# Pairing a minibinder with a strand of a Bacillaceae plasmid replication-relaxation protein

The target was a Bacillaceae protein involved in plasmid replication-relaxation, possibly just one domain of it. The site combined an exposed beta strand with a neighbouring loop rich in basic residues, and the binder was a 65-residue miniprotein. All structures and binding changes here were predicted by computation, not observed in experiments.

Target sequence: MEEYLNVYKDGENIYYLNSKGREAVNCLKVRKKTTTIEHYLMRNYLYITLGCPANWRNEIQIINGKDKDKIICRTDALIDNSGAYTIIEVDNEQKMNENIKKIDRYRELIKRKAFGRFASVPKFIWITKTEYRRNELLKASEGLNVTVYLLSDFKNRGK

Starting binder: DDEYEYTIIYPRDQKPVSEEELEKAAEEAIKKRKEERRRRGLEDDDEPLKFSINGFIVYVRRKRR

A model of the two together, with the target as the first chain:
Amino acid sequence: MEEYLNVYKDGENIYYLNSKGREAVNCLKVRKKTTTIEHYLMRNYLYITLGCPANWRNEIQIINGKDKDKIICRTDALIDNSGAYTIIEVDNEQKMNENIKKIDRYRELIKRKAFGRFASVPKFIWITKTEYRRNELLKASEGLNVTVYLLSDFKNRGK
Amino acid sequence: DDEYEYTIIYPRDQKPVSEEELEKAAEEAIKKRKEERRRRGLEDDDEPLKFSINGFIVYVRRKRR
Repeated sequence: MEEYLNVYKDGENIYYLNSKGREAVNCLKVRKKTTTIEHYLMRNYLYITLGCPANWRNEIQIINGKDKDKIICRTDALIDNSGAYTIIEVDNEQKMNENIKKIDRYRELIKRKAFGRFASVPKFIWITKTEYRRNELLKASEGLNVTVYLLSDFKNRGK
Repeated sequence: DDEYEYTIIYPRDQKPVSEEELEKAAEEAIKKRKEERRRRGLEDDDEPLKFSINGFIVYVRRKRR
């Protein structure tokens, strides 16, 4: 998939306002902006599919510990149901090893009981682009409460 | 005197609360909880105390020794 085509196919093409005569700097800016928009579109599909929850918050950071023991997890979104958390992650075109490292950080937060009234483990919802990536995320998340959607699930590919 | 362990949940684009503000708010919140539990005849518990400061959600507990 070409990086800007999802936004492009939706009839919006703000990334082509730069002349093609602008070199790699403008191309890099346009490409980065296209990837960012696709990331937000994938997150929005989840938000809508989940019923537009009022307790949904975008771009939440979770920090536990200090110095060498510090863990920082940056969620794409978090649903806070009175301390029962659902963590939303979007996997657009990230390296899978980075996703696995993030999952390991979440495992450590759970082990530390960092989420307070912790009889409940957070739920995790991912959205990704391919069946291969879904299978890798599920494999890395074994034992966690994880659901992984494909982007095609939201484009009404109900097969 | 007692060391605390924190979990902080907050919007990614905001500056973190300083450690000094966090510790002061935590001590006040813990004192209030102890007083409320004492008035109700309840024992202290080790559950993390949830409070907010500047819109940040904080969980605090004493470290085990």

At the start, the binder's first strand and the following residue, Tyr6 through Arg12, made backbone hydrogen bonds along the target's Glu59 to Gly65. Binder Pro48, Tyr59 and Arg61 met the target loop from Lys113 to Gly116. Each variant was built on and compared with the best design so far, called the parent.

## The first strand and its surroundings

E5R+E23Q ranked about level with the parent. Binder Glu5, in the first strand, had only grazed target Asn64 and Arg112. Arginine lay against both and formed a salt bridge with target Asp69, but brought its positive charge near Arg112. In the binder's helix, Gln23 gave up the salt bridge to target Lys66. These gains and losses may have cancelled.

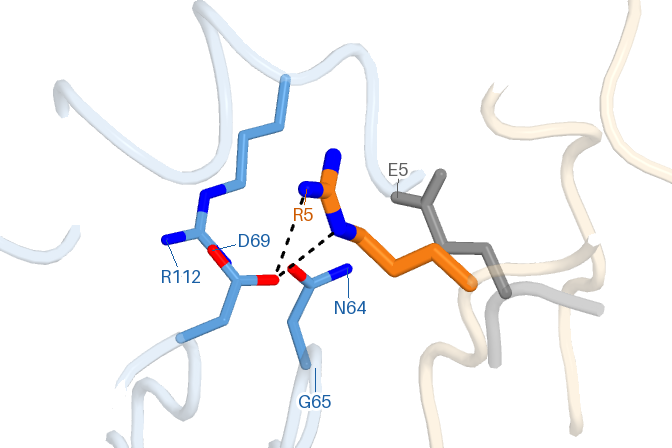
E5R near target Asn64, Gly65, Asp69 and Arg112, with the old side chain gray, the new one orange and target residues blue. The close-ups each come from a single predicted structure, whose polar contacts are dashed; a bond that most other predictions lack is treated as absent in the text.

Y6F was expected to make little difference. This strand position bonded to target Asn64 and Gly65 through its backbone, which phenylalanine did equally well, so the hydroxyl appeared dispensable. Elsewhere, binder Glu47 picked up a salt bridge with target Arg117.

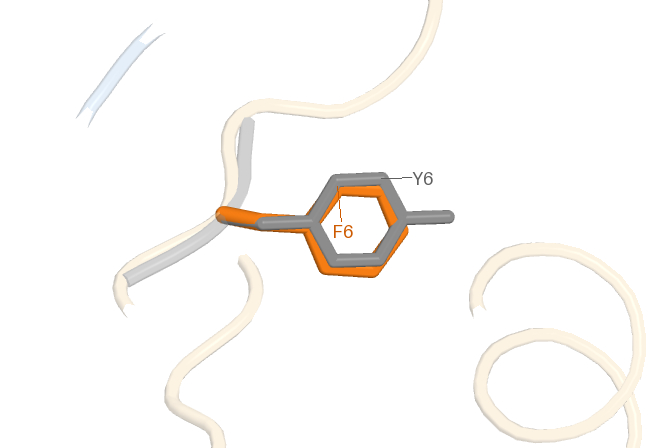
Y6F, with no target residue close enough to draw.

R12K+R61Q ranked worse. Lys12, in the loop after the first strand, reproduced arginine's contacts, including the salt bridge to target Glu59 and the proximity to positively charged target Arg74. Gln61, in the third strand, still hydrogen-bonded to the backbone of target Lys113 and added that of Arg117. The contacts offered no clear explanation for the drop.

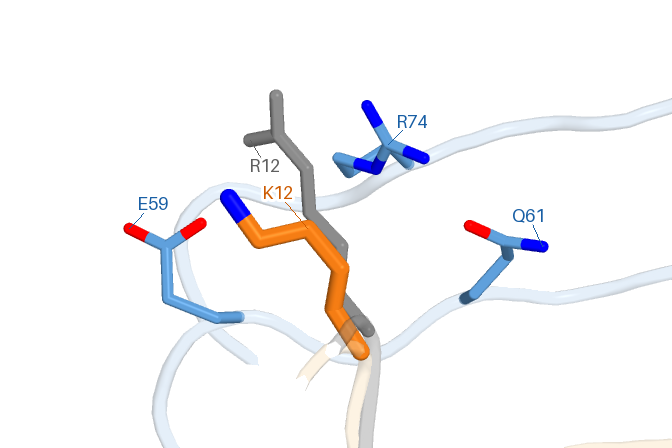
R12K beside target Glu59, Gln61 and Arg74.

E5H+I9V was expected to hurt a great deal, and the binder could not be placed reliably on the target. Binder Glu5 had been peripheral, whereas Ile9, in the middle of the paired strand, had rested on target Ile62 and Tyr85. Valine, a carbon shorter, may have underfilled that hydrophobic patch, though the histidine could also have been responsible.

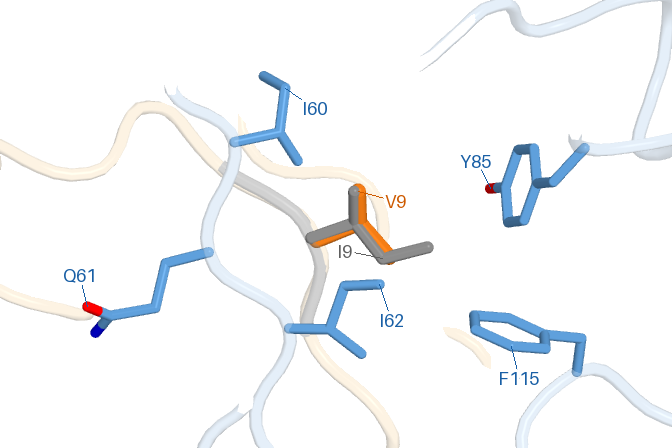
I9V among target Ile60, Gln61, Ile62, Tyr85 and Phe115.

## Facing the target's basic loop

With Y59D+R61K, both in the third strand, the design ranked far worse and had no dependable bound model. Binder Tyr59 had hydrogen-bonded to target Tyr85 and lain against Tyr85, Phe115 and Gly116, while binder Arg61 had reached the backbone of target Lys113. A small, charged aspartate was probably a poor match for that aromatic surface, but its effect could not be separated from the lysine's.

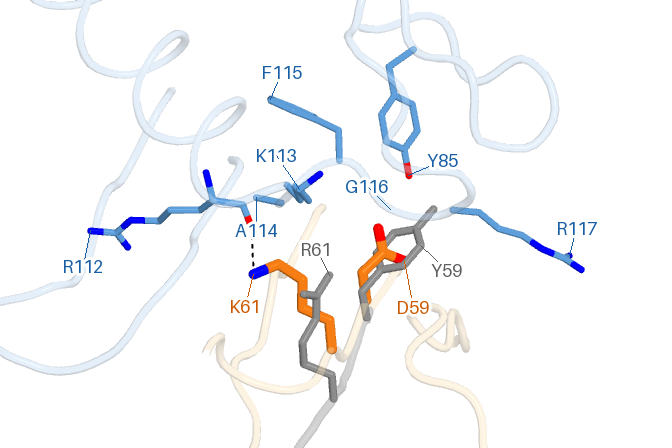
Y59D+R61K opposite target Tyr85 and the stretch from Arg112 to Arg117.

P48V was expected to hurt. Binder Pro48, in a loop, had sat against target Gly116, whereas valine merely brushed target Arg117. Glycine leaves its backbone open to close approach, and the rigid proline ring may have both covered that spot and steadied the binder's loop.

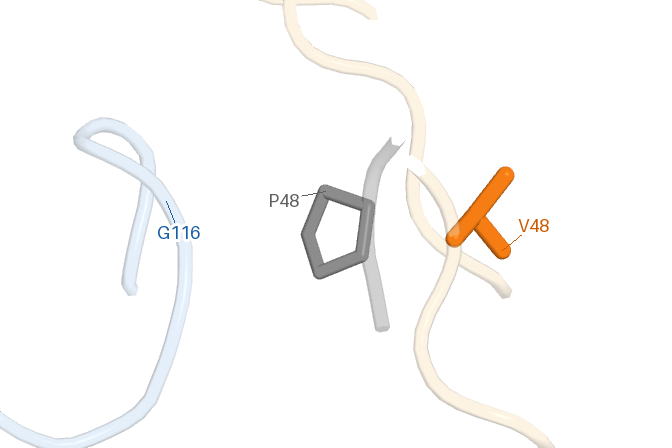
P48V next to target Gly116.

## Along the paired strands and behind them

P11F+R12L ranked far below the parent, with no trustworthy placement of the binder. Binder Pro11, at the end of the first strand, had only light contact with target Arg57, Glu59 and Ile60, while Arg12 had paired with Glu59 through both backbone and charge. Phenylalanine would add bulk and release proline's backbone constraint, and leucine could not form the salt bridge. Either might have unsettled this end.

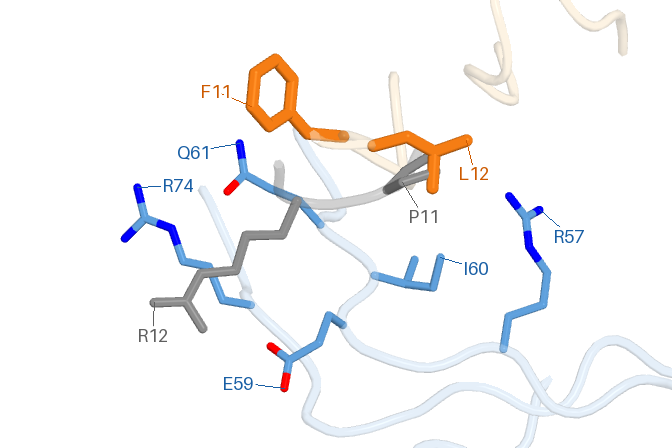
P11F+R12L laid onto the parent's pose, with target Arg57, Glu59, Ile60, Gln61 and Arg74.

T7S was expected to hurt severely, and left the binding mode uncertain. Binder Thr7 had linked the two halves of the site, hydrogen-bonding to target Asn64 and to the backbone of Ala114 while nestling against Ala114. Serine kept a hydroxyl but lacked the methyl group. That branch probably supplied packing, oriented the hydroxyl and favored the strand conformation.

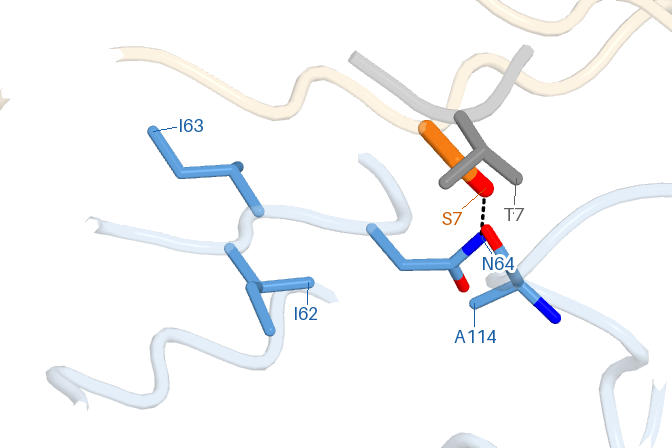
T7S near target Ile62, Ile63, Asn64 and Ala114.

L49V ranked better and became the parent. Neither leucine nor valine at this second-strand position made lasting contact with the target, so the interface did not explain the gain. Valine's preference for beta structure may have helped the binder's own sheet.

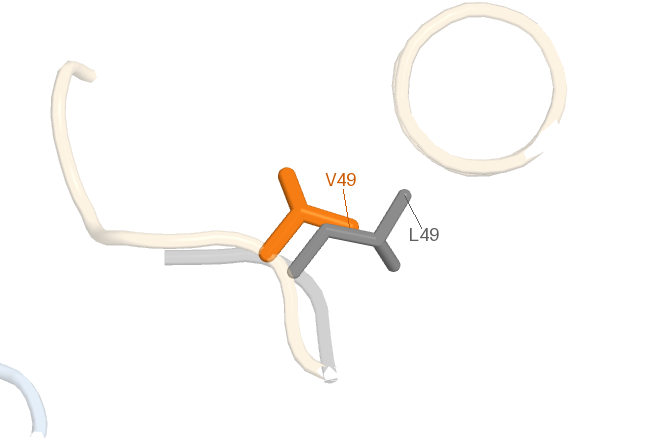
L49V, with no target residue within drawing range.

E3K+R12I was expected to help, and both edits were carried forward. Binder position 3, in the N-terminal loop, stayed clear of the target. Ile12 lost the salt bridge to target Glu59 but also removed the like charge beside Arg74. It kept the backbone pairing and its packing on both residues, added packing on target Ile60 and Gln61, and made a backbone hydrogen bond to Gln61. Binder Tyr10 meanwhile lost its side-chain bond to Gln61. A closer, uncharged fit was a plausible reason for the gain, although Lys3 may have contributed.

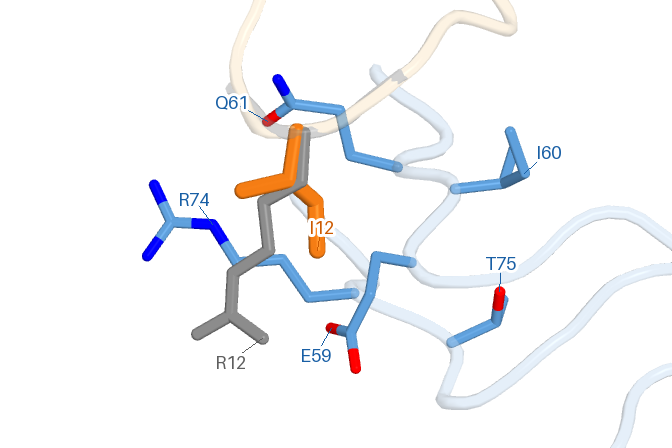
R12I against target Glu59, Ile60, Gln61, Arg74 and Thr75.

D1S+Y10F also ranked better, giving a new parent. At the binder's N-terminus, Ser1 made a backbone hydrogen bond to target Lys66, which aspartate had hardly reached. Phe10 preserved the strand pairing with target Gln61 and the ring's contact with Gln61 and Ile63, shedding a hydroxyl that no longer bonded to the target. Binder Thr7 gained packing on target Phe115, and Pro11 a backbone bond to Gln61. The strand seemed better seated, but neither edit could be credited alone.

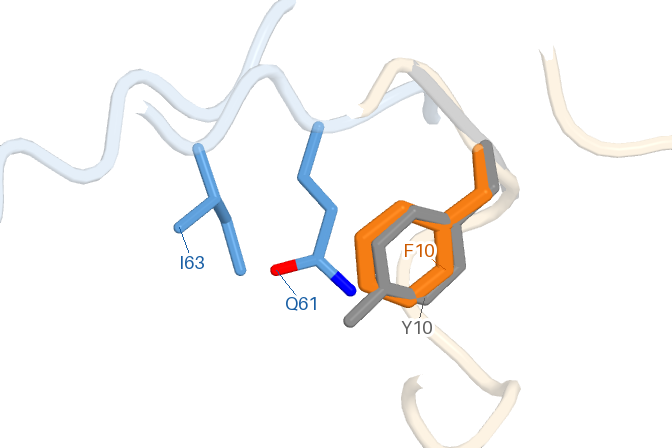
Y10F over target Gln61 and Ile63.

P11V was expected to hurt badly, and no convincing complex emerged. In this parent, binder Pro11 lay on target Ile60 and bonded through its backbone to Gln61. Since even a similarly sized hydrophobic residue could not stand in, proline's constrained geometry probably mattered, which would also fit the earlier variant containing Phe11.

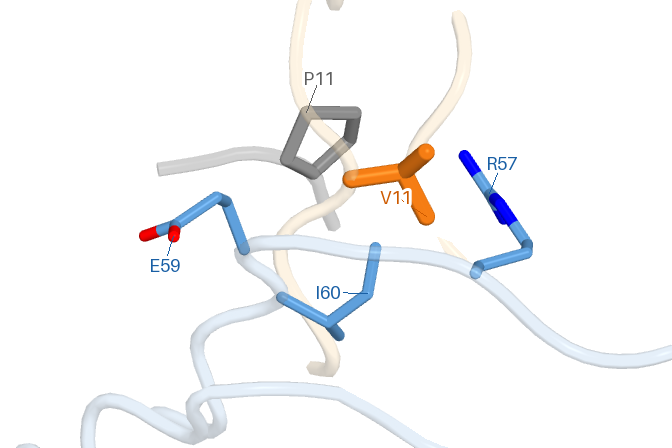
P11V laid onto the parent's pose, with target Arg57, Glu59 and Ile60.

## The flanks of the interface

R61P+R64M ranked far worse. Binder Arg61 had by now been hydrogen-bonding to the backbones of target Arg112 and Lys113, and proline made no sustained contact. Binder position 64, in the tail, was off the interface with either residue. Binder Ser1, Glu5 and Pro11 also lost contacts with target Lys66, Asn64 and Ile60, respectively. Such scattered losses suggested that proline had distorted the third strand and shifted the binder, though it was not tried alone.

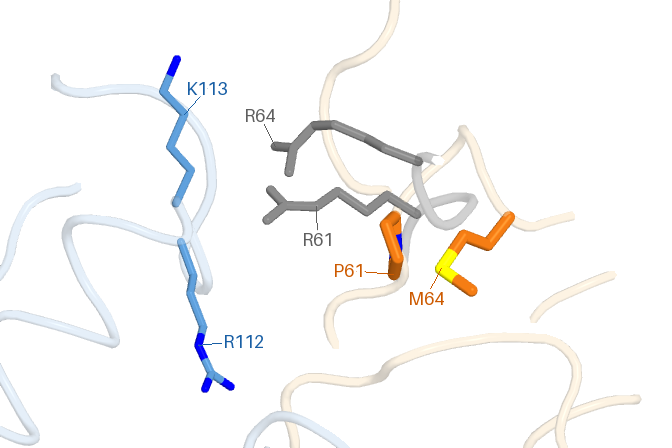
R61P+R64M, shown with target Arg112 and Lys113.

I12T left the ranking essentially unchanged, and the parent stayed. Threonine kept the backbone pairing with target Glu59 and the packing on Glu59, Ile60, Gln61 and Arg74. It traded the backbone bond to Gln61 for a side-chain bond to the Glu59 backbone. This position apparently accepted an uncharged, beta-branched residue whether polar or hydrophobic.

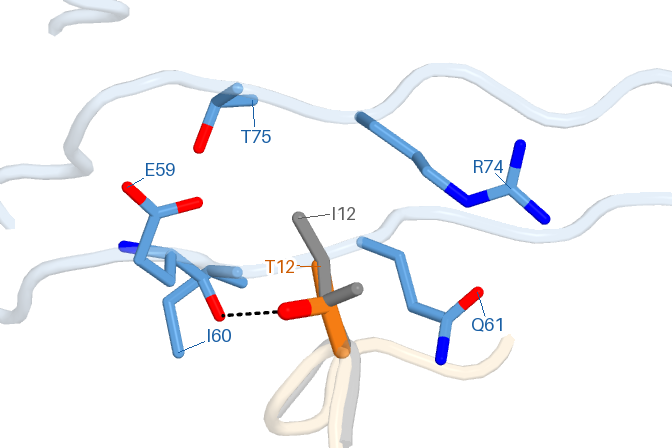
I12T beside target Glu59, Ile60, Gln61, Arg74 and Thr75.

E5R+E47D was expected neither to help nor to hurt appreciably. Binder Arg5 retained the hydrogen bond that Glu5 now made to target Asn64, and again paired with Asp69 while approaching Arg112. In the binder's loop, Glu47 had held target Arg117 by a salt bridge, packing and a bond to its backbone, but the shorter aspartate scarcely reached it. Binder Tyr59 regained contact with target Gly116, while Thr7 lost Phe115. These changes may have balanced out.

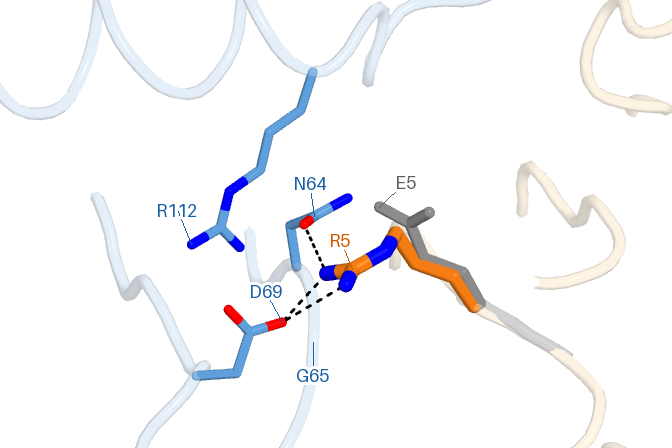
E5R with target Asn64, Gly65, Asp69 and Arg112.

D46E+K50P ranked worse. Binder Asp46, in the same loop, had formed a salt bridge with target Arg117, which glutamate did not maintain despite its identical charge. Binder Lys50 had skimmed target Ser82, Gly83 and Tyr85, and proline lost even that. Both the missing salt bridge and a proline in the second strand, unable to donate a backbone hydrogen bond, were possible causes.

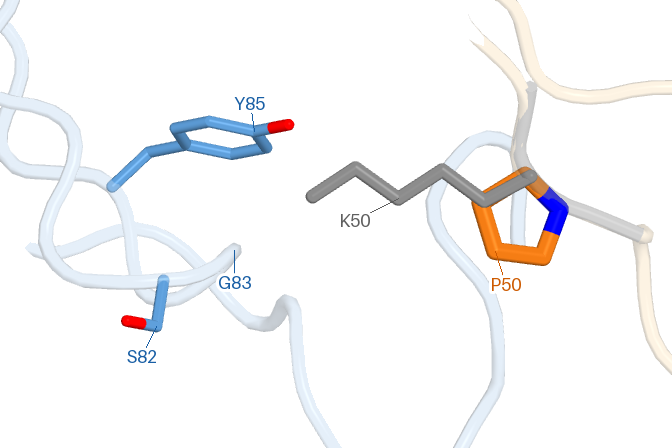
K50P near target Ser82, Gly83 and Tyr85.

F10T was expected to hurt. Binder Thr10 still paired with and touched target Gln61, but no longer reached Ile63, and binder Thr7 lost its packing on target Phe115. Threonine suits strands well, so the likely cost was losing the broad ring that both tyrosine and phenylalanine had laid across the target strand.

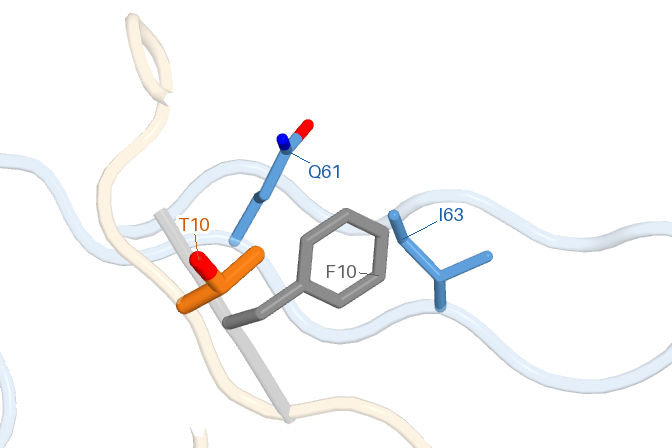
F10T over target Gln61 and Ile63.

## What this target wants from a binder

The best design carried D1S+E3K+Y10F+R12I+L49V. It ranked far better than the starting binder, and its interface was predicted with confidence.

Final binder: SDKYEYTIIFPIDQKPVSEEELEKAAEEAIKKRKEERRRRGLEDDDEPVKFSINGFIVYVRRKRR

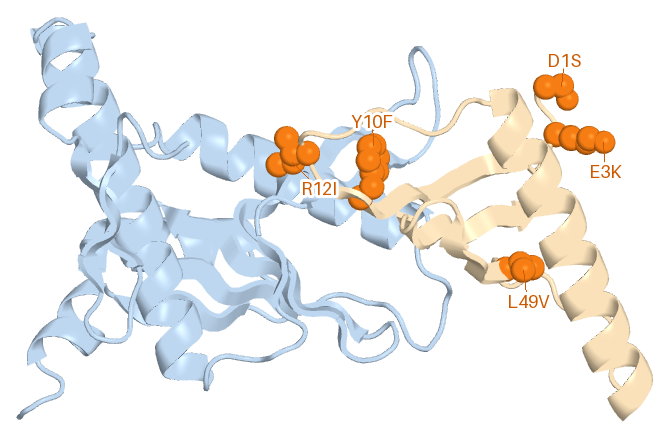
The final complex, with the target pale blue, the binder pale orange and side chains that differ from the start as orange spheres.

The predictions favored a binder strand paired along target Glu59 to Gly65, with closely fitted side chains. Single edits gave the clearest support to binder Thr7 between target Asn64 and Ala114, an aromatic ring at position 10 over Gln61 and Ile63, Pro11 against Ile60, and Pro48 on Gly116. Uncharged isoleucine or threonine suited position 12 beside target Arg74, and valine was preferred to leucine at position 49, off the interface.

Paired edits argued more tentatively for keeping binder Ile9 and Tyr59 on the patch around target Tyr85 and Phe115, and Arg61 against the backbone of Arg112 and Lys113. Binder Asp2 and Glu19 complemented target Lys66 in the final model, as Asp46 and Glu47 did Arg117, although variants that rearranged peripheral salt bridges often ranked about the same.

The changes to avoid, by these predictions, were trimming the side chains at binder positions 7 and 10, replacing Pro11 or Pro48, and probably putting new prolines within the binder's strands.